# A Nanobody Against an X8 Domain

The starting design is a nanobody seated against a largely helical patch of an X8 domain-containing protein from Caryophyllales. All structures and binding outcomes here are computed, and none is measured in the laboratory.

Target: MPSTFSPLLPFLTLILLAHFSGGVSCSDWCVASNEAPDSVIQKALDWVCLYGSACNRIKVGLPCYEAGSLRAVATVAFNQYWQQVKQGGTHCDLFGAATLVHTDPSRENCTIPCV

Starting design: EVQLVESGGGLVQPGGSLTLSCAASGSSFSSSTMAWYRQAPGKKRELVAGIDPEGYIIYADSVKGRFTISRDNAKNSVYLQMNSLRAEDTAVYYCAVWSSVFFFDIHWGQGTLVTVSS

In silico complex, binder last:
């Protein structure tokens, strides 16, 4: 008996639905909170930098680095981390250092992506 | 310059225990977040445990309840007590230090091999 049309259609449909659900739309960024003190921001940044490539974009000499701007570099790192882990249910909190915003926080020469 | 020297690796049977040590040289150890990573053959390096200057600790889920990280700031050392070892714990273990004062420079040790085999 030839492979029937019906078994392939359910699988293809599920794949296409999962593909469409796979994050075409994005409206949230995880940024340094204005309500958190610098010590809390620094602690969270140190922890976030343990995970993957969260801090690769904020090294000295790169466009997103700004000397003396802890909160600006933390926002890049917090968002880089959170965008990677958000689908696993991780909250944007980071010891109280971070909060969600719904407006693109990108700055001149430093894009902060939503994925 | 920060230098990290790991020790304590070796061959151990499943269910056994090992203690890894990492001695750091440098002036900023007590203000730094310390961590252990591991890399199994053919796999990416993964975080095992971290401990910050205030003593707050995290563990990878795969090692919770079996591994204990600790630090001794007077000796510039961090330790990893590994209990109930399994074959999947076989890896090169790396000590790492983060220096927030120097904008995320990570310093790695050369690694110590842990082999869990019968």
């Amino acid at each position: 008996m030839p492979s029937t049309f019906s078994p392939l259609l359910p699988f293809l449909t599920l794949i296409l639905l999962a593909h469409f659900s796979g994050g075409v739309s994005c409206s949230d960024w995880c940024v340094a909170s204005n309500e958190a003190p610098d010590s809390v921001i620094q602690k969270a940044l140190d922890w976030v930098c343990l995970y993957g490539s969260a801090c690769n974009r904020i090294k000295v000499g790169l466009p997103c680095y700004e000397a003396g701007s802890l909160r600006a570099v933390a926002t890049v790192a917090f968002n880089q981390y959170w965008q990677q882990v958000k689908q696993g249910g991780t909250h944007c909190d980071l010891f109280g250092a971070a909060t969600l915003v719904h407006t693109d926080p990108s700055r001149e020469n430093c894009t902060i992506p939503c994925v | 310059e920060v230098q990290l020297v790991e020790s304590g690796g070796g061959l151990v049977q499943p269910g056994g225990s090992l203690t890894l040590s990492c001695a750091a040289s440098g002036s900023s150890f007590s203000s730094s977040t310390m961590a252990w990573y591991r890399q199994a053959p053919g796999k990416k390096r993964e975080l095992v445990a971290g401990i910050d200057p205030e003593g707050y600790i995290i563990y990878a889920d795969s090692v919770k309840g079996r591994f204990t990280i600790s630090r001794d700031n007077a000796k510039n050392s961090v330790y990893l007590q590994m209990n109930s070892l399994r074959a999947e714990d076989t890896a090169v273990y790396y000590c790492a230090v983060w220096s927030s004062v120097f904008f995320f420079d990570i310093h790695w040790g050369q690694g110590t091999l842990v082999t869990v085999s019968s």

Numbering is sequential along each chain and follows no antibody convention. The binder's CDR2 loop gathers Asp52, Tyr56 and Ile58 around target Trp47, while its Asp52 and Glu54 form salt bridges with target Lys43. Binder Thr33, in CDR1, rests on target Leu50. From the framework, Tyr37 hydrogen bonds to that leucine's backbone and Leu47 meets target Tyr51. In CDR3, Trp98 lies against target Cys49, and Phe104 against target Leu45, Ile58 and Val73.

Each variant is built on the current lead, initially the starting design, and its substitutions carry forward only if it improves on that lead.

## The three loops and their supports

With valine in place of binder Ile57, leucine in place of Ile58 and tyrosine in place of Phe104, the binder is predicted to match the current lead. The two conservative CDR2 substitutions preserve their contacts. Tyr104 gives up the phenylalanine's hydrophobic packing and only grazes target Ile58 and Lys59, which suggests that this packing is dispensable.

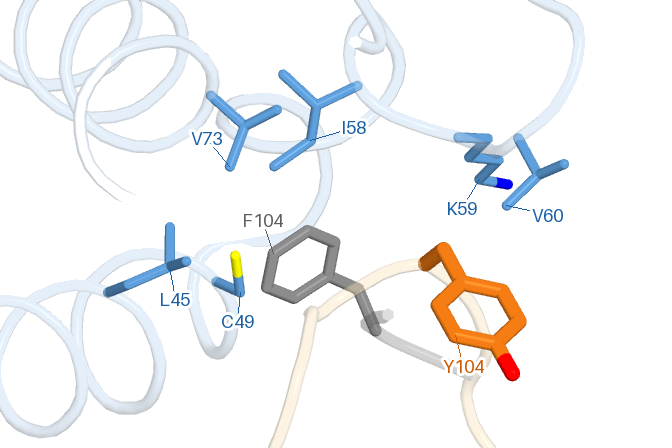
Tyrosine in place of Phe104 near target Leu45, Ile58 and Val73, with the old side chain gray, the new one orange and target residues blue. Only one of the repeated predictions is pictured each time, with dashes for its possible hydrogen bonds; some don't hold up in repeat predictions, and the text doesn't count them.

Once histidine replaces binder Thr33, glutamate replaces Asp52 and phenylalanine replaces Ile58, the binder is expected to grip more loosely than the current lead. The original residues meet target Lys43, Trp47, Leu50 and Tyr51. Every replacement is larger, so crowding is plausible, but the variant cannot be placed reliably enough to tell.

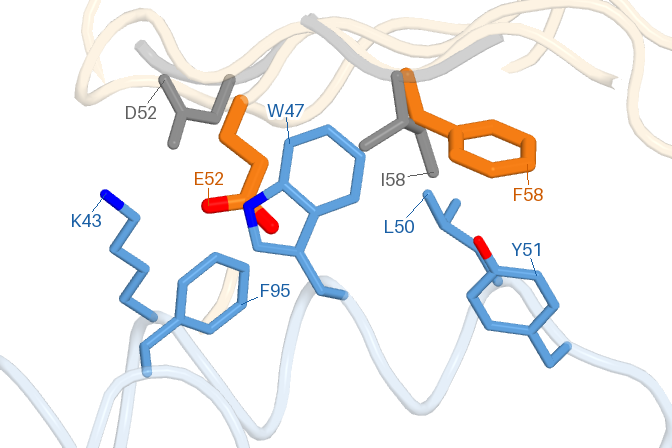
Phenylalanine in place of Ile58 and glutamate in place of Asp52, overlaid on the earlier pose near target Lys43, Trp47 and Tyr51.

After isoleucine is put in place of binder Phe29, alanine in place of Ile57 and lysine in place of Trp98, the modelled complex holds about as before. Lys98 exchanges packing on target Cys49 for packing and a salt bridge with target Asp46, while binder Asp52 loses its hydrogen bond to target Trp47. Gains and losses may cancel, and the other two positions contribute little contact.

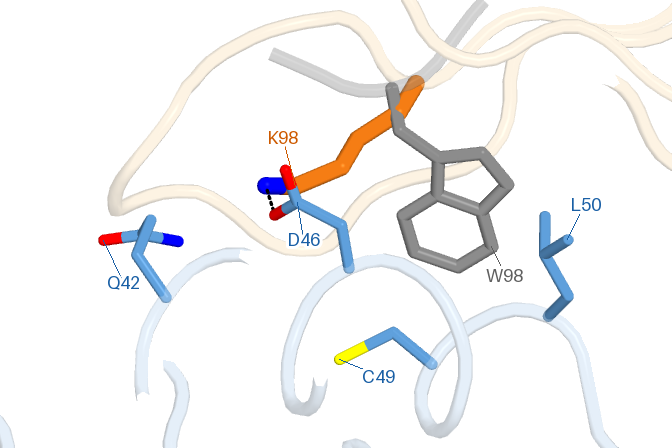
Lysine in place of Trp98, beside target Asp46 and Cys49.

Alanine in place of binder Met34 ranks below the current lead in predicted binding. The methionine has no lasting contact with the target, yet the variant's placement becomes uncertain. This position usually points into a nanobody's core, so a cavity there may unsettle CDR1.

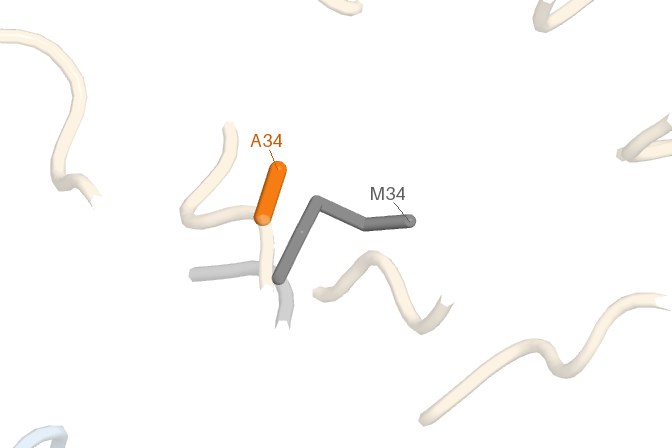
Alanine in place of Met34, with no target residue near enough to show.

## Around target Trp47 and Tyr51

With aspartate in place of binder Ile58, alanine in place of Val101 and leucine in place of Ile106, the binder is predicted to outbind the current lead. Asp58 still lies against target Trp47 and now hydrogen bonds to target Tyr51, where isoleucine offers only packing. Leu106 gains a nonpolar contact with target Leu50, while position 101 has no steady partner before or after. Either new interaction could help, but neither is tested alone. All three substitutions carry forward.

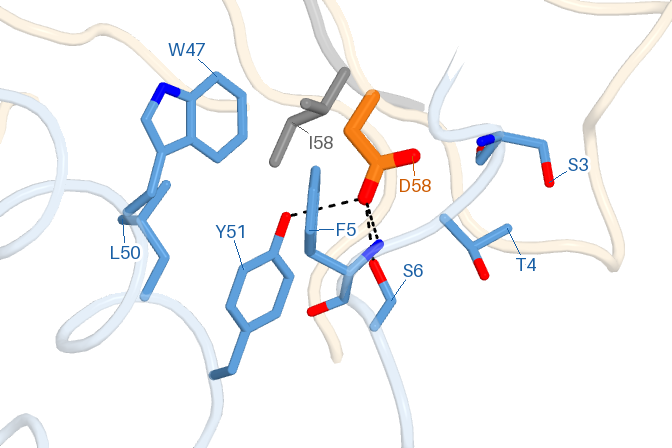
Aspartate in place of binder Ile58, near target Trp47, Leu50 and Tyr51.

Once tryptophan stands in place of binder Ile57, the expected grip is looser than the current lead's. Both side chains merely brush target Trp47, but the binder's neighbouring Tyr56 loses its packing against target Trp47 and Phe95. The bulky ring seems to disturb a useful neighbour while adding nothing itself.

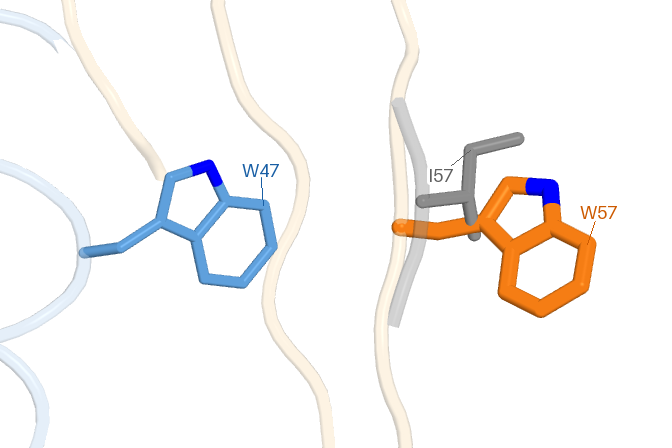
Tryptophan in place of Ile57, near target Trp47.

Owing to isoleucine in place of binder Gly50, glutamate in place of Tyr59 and valine in place of Leu106, the modelled complex weakens sharply. In the lead, Gly50 skims target Trp47, Leu106 meets target Leu50, and Tyr59 has no stable contact. A branched side chain may not fit where glycine sits, though without a dependable pose the cause remains open.

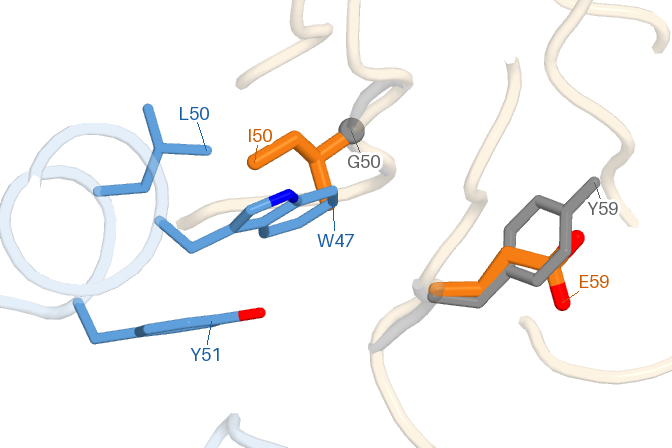
Isoleucine in place of Gly50 and glutamate in place of Tyr59, overlaid on the earlier pose near target Trp47, Leu50 and Tyr51.

Glutamate in place of binder Asp52, proline in place of Asp58 and asparagine in place of Asp105 together put predicted binding far below the current lead's. The three aspartates supply salt bridges to target Lys43 and Lys59 and hydrogen bonds to target Trp47 and Tyr51. The variant finds no convincing seat, perhaps because so many polar contacts change at once, or because proline distorts the strand.

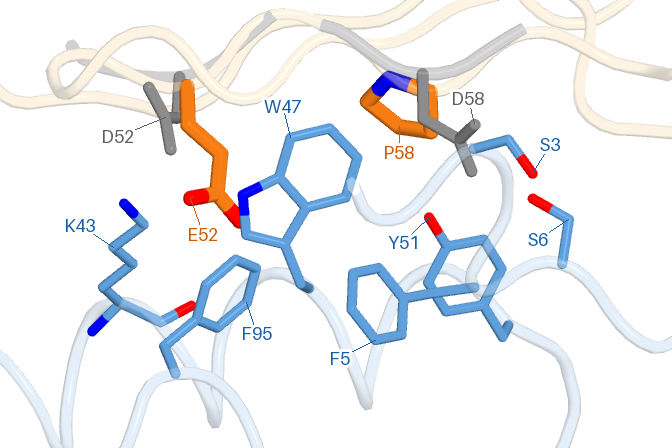
Proline in place of Asp58 and glutamate in place of Asp52, overlaid on the earlier pose near target Lys43, Trp47 and Tyr51.

With leucine in place of binder Ile51, the binder is predicted to underperform the current lead by a wide margin. Ile51 hardly reaches target Trp47, and the variant's position is uncertain. The contacts do not explain so large a loss from a change in branching.

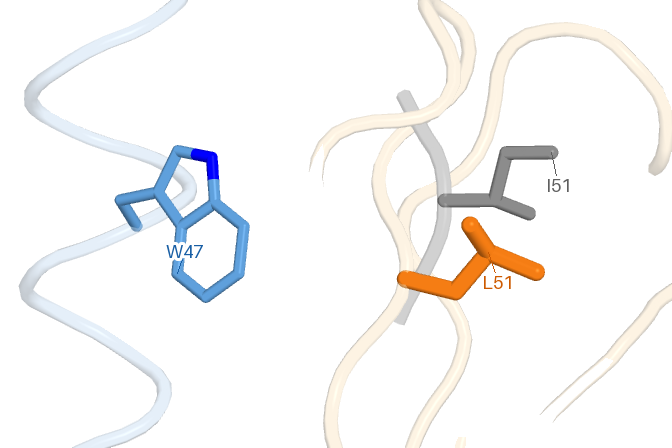
Leucine in place of Ile51, near target Trp47.

Once leucine is put in place of binder Gly50, the binder is expected to grip far more loosely than the current lead. No trustworthy pose emerges, and this time the substitution stands alone. Together with the isoleucine variant, it suggests that glycine leaves room needed for a close approach to target Trp47.

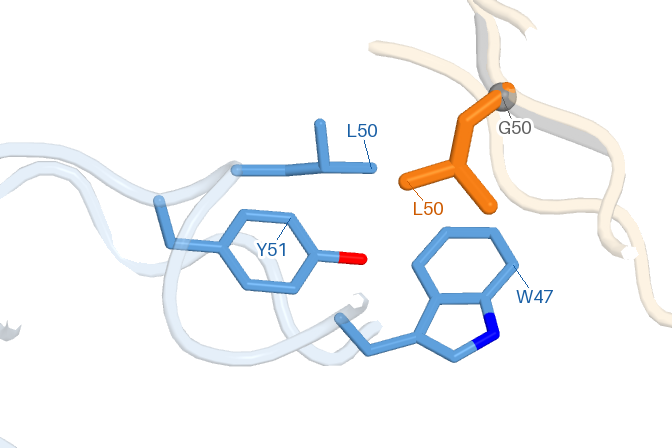
Leucine in place of binder Gly50, overlaid on the earlier pose near target Trp47, Leu50 and Tyr51.

## CDR3 beside target Asp46 and Leu50

Owing to tryptophan in place of binder Ile57, lysine in place of Trp98 and aspartate in place of Phe102, the computed complex weakens greatly. In the lead, Trp98 lies against target Asp46 and Cys49 and hydrogen bonds to the former, while Phe102 has no regular partner. The variant's contacts cannot be read with confidence. Trp57 is unfavorable alone, and the new charges may add to the loss.

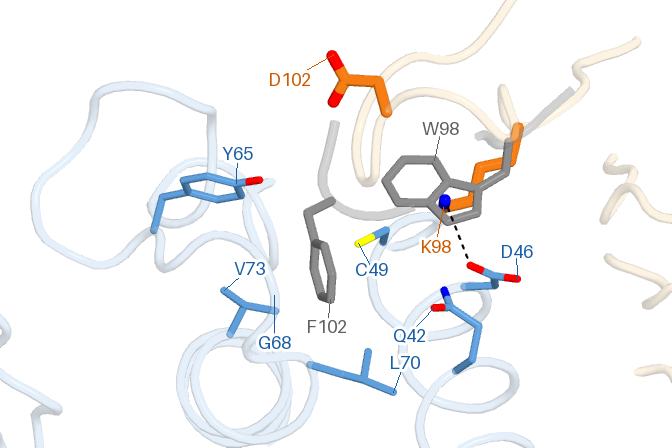
Lysine in place of Trp98 and aspartate in place of Phe102, with target Asp46, Cys49, Tyr65 and Leu70.

Methionine in place of binder Ile57, glutamine in place of Asp105 and phenylalanine in place of Leu106 leave predicted binding level with the current lead's. Met57 remains peripheral, and Phe106 keeps the contact with target Leu50. Position 105 loses its salt bridge to target Lys59, but binder Ser100 gains hydrogen bonds to target Gln42 and Asp46, possibly in compensation.

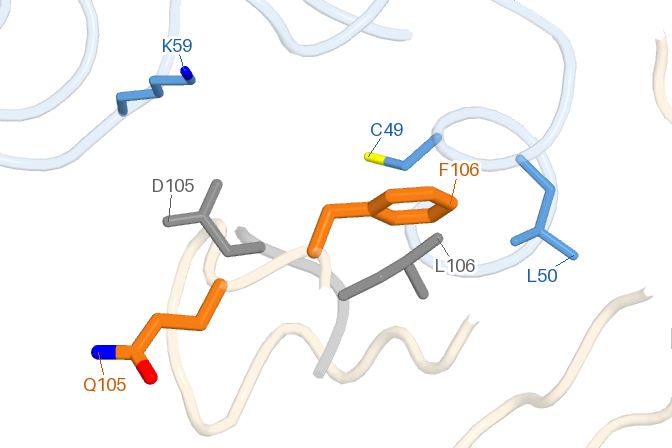
Phenylalanine in place of Leu106 and glutamine in place of Asp105, near target Leu50 and Lys59.

## CDR2 beside target Lys43

With leucine in place of binder Asp52, the binder is predicted to outbind the current lead. The salt bridge to target Lys43 and hydrogen bond to target Trp47 give way to packing against target Asp46 and Trp47. A nonpolar side chain may suit a site between an indole ring and a carboxylate better than another acid does.

The pose also shifts. Binder Tyr56 and Glu54 settle against target Lys43, but Glu54 loses its salt bridge and nears the like charge of target Asp46. Binder Trp98 and Phe104 lose packing against target Asp46 and Ile58, respectively. Leu52 carries forward.

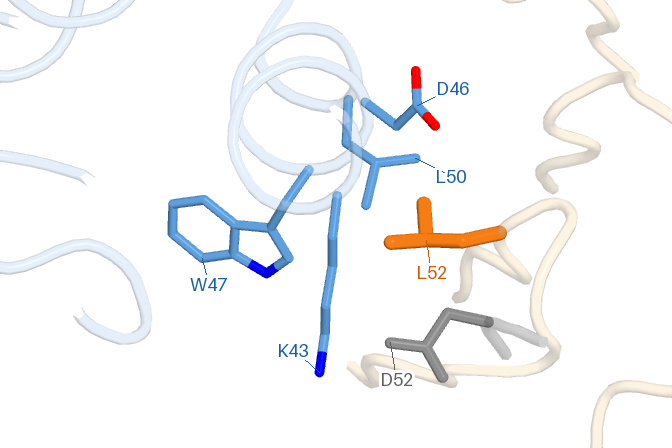
Leucine in place of Asp52, beside target Lys43, Asp46 and Trp47.

Once aspartate stands in place of binder Glu54, the expected grip is tighter than the current lead's. Shorter by one methylene, the acid stays against target Lys43, restores the salt bridge and no longer sits close to target Asp46. The same charge is apparently better positioned, and Asp54 carries forward.

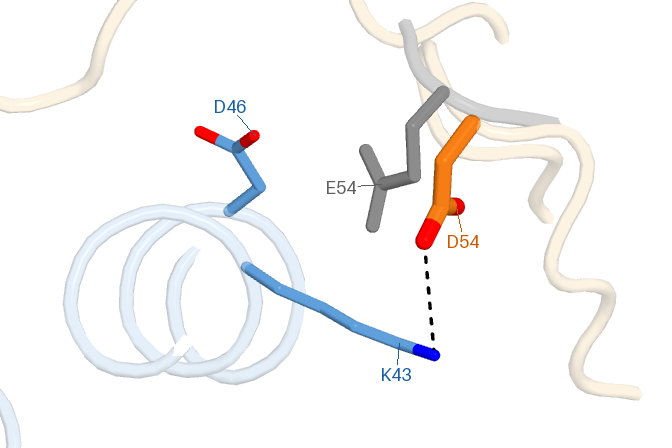
Aspartate in place of Glu54, with target Lys43 and Asp46.

## CDR1 and the tip of CDR3

Owing to alanine in place of binder Thr33, the modelled complex weakens. Threonine here lightly touches target Asp46 and Leu50, and alanine brushes only the latter. Elsewhere, binder Leu47 loses its packing with target Leu50, as does binder Ala101 with target Leu45, so threonine may help set the binder's seating.

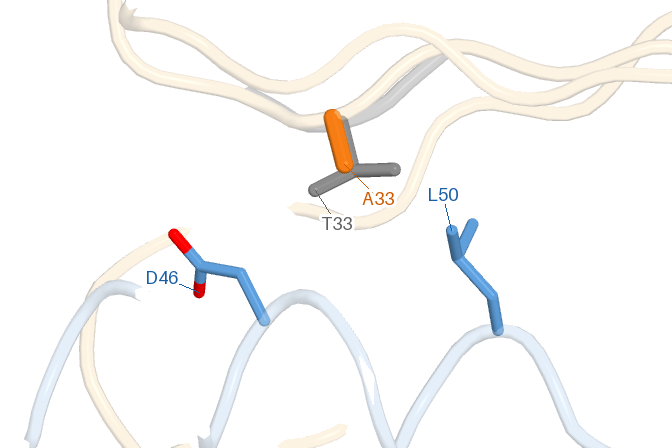
Alanine in place of Thr33, near target Asp46 and Leu50.

Glycine in place of binder Phe102 ranks level with the current lead in predicted binding. In this lead, Phe102 covers target Leu70 and Val73 and makes a backbone hydrogen bond to target Tyr65. Glycine keeps none of these, and binder Ala101 loses its packing with target Leu45. The contacts do not explain this tolerance.

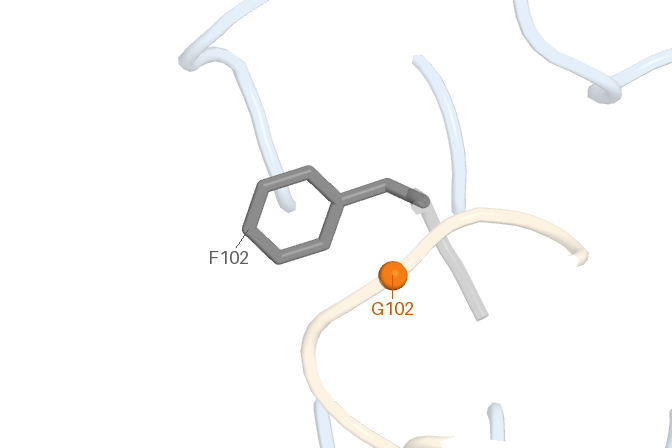
Glycine in place of Phe102, with the old binder overlaid on the new pose and no target residue near enough to show.

With leucine in place of binder Phe29, the binder is predicted to match the current lead. Neither residue steadily engages the target. Binder Ala101 and Phe104 lose packing with target Leu45 and Lys59, respectively, at no evident cost.

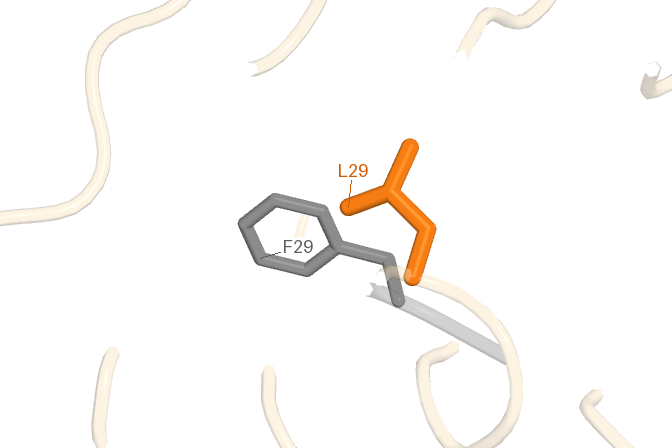
Leucine in place of Phe29, with no target residue in drawing range.

## The whole interface

The best design overall carries Leu52, Asp54, Asp58, Ala101 and Leu106. Its predicted binding is far better than the starting design's, and its interface is modelled with moderate confidence.

Final design: EVQLVESGGGLVQPGGSLTLSCAASGSSFSSSTMAWYRQAPGKKRELVAGILPDGYIDYADSVKGRFTISRDNAKNSVYLQMNSLRAEDTAVYYCAVWSSAFFFDLHWGQGTLVTVSS

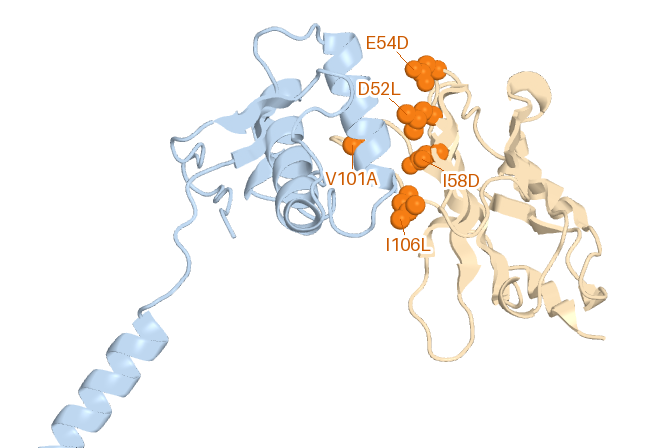
The final complex, with the target pale blue, the binder pale orange and the side chains that differ from the start as orange spheres.

The predictions favor a binder whose CDR2 surrounds target Trp47 and Lys43. That means nonpolar leucine at binder position 52, a short acid at 54 to pair with the lysine, and an undisturbed aromatic Tyr56. Binder Asp58 hydrogen bonds to target Trp47 and Tyr51, although its benefit is never isolated. The binder's Tyr37, Leu47 and Trp98 cover target Cys49 through Tyr51, while its aromatic rings at 102 and 104 appear less essential than their contacts suggest.

The predictions disfavor bulky replacements for binder Gly50, leucine in place of Ile51, tryptophan in place of Ile57, and alanine in place of Thr33 or Met34. These residues make little direct contact, but they seem to shape and position the loops that do.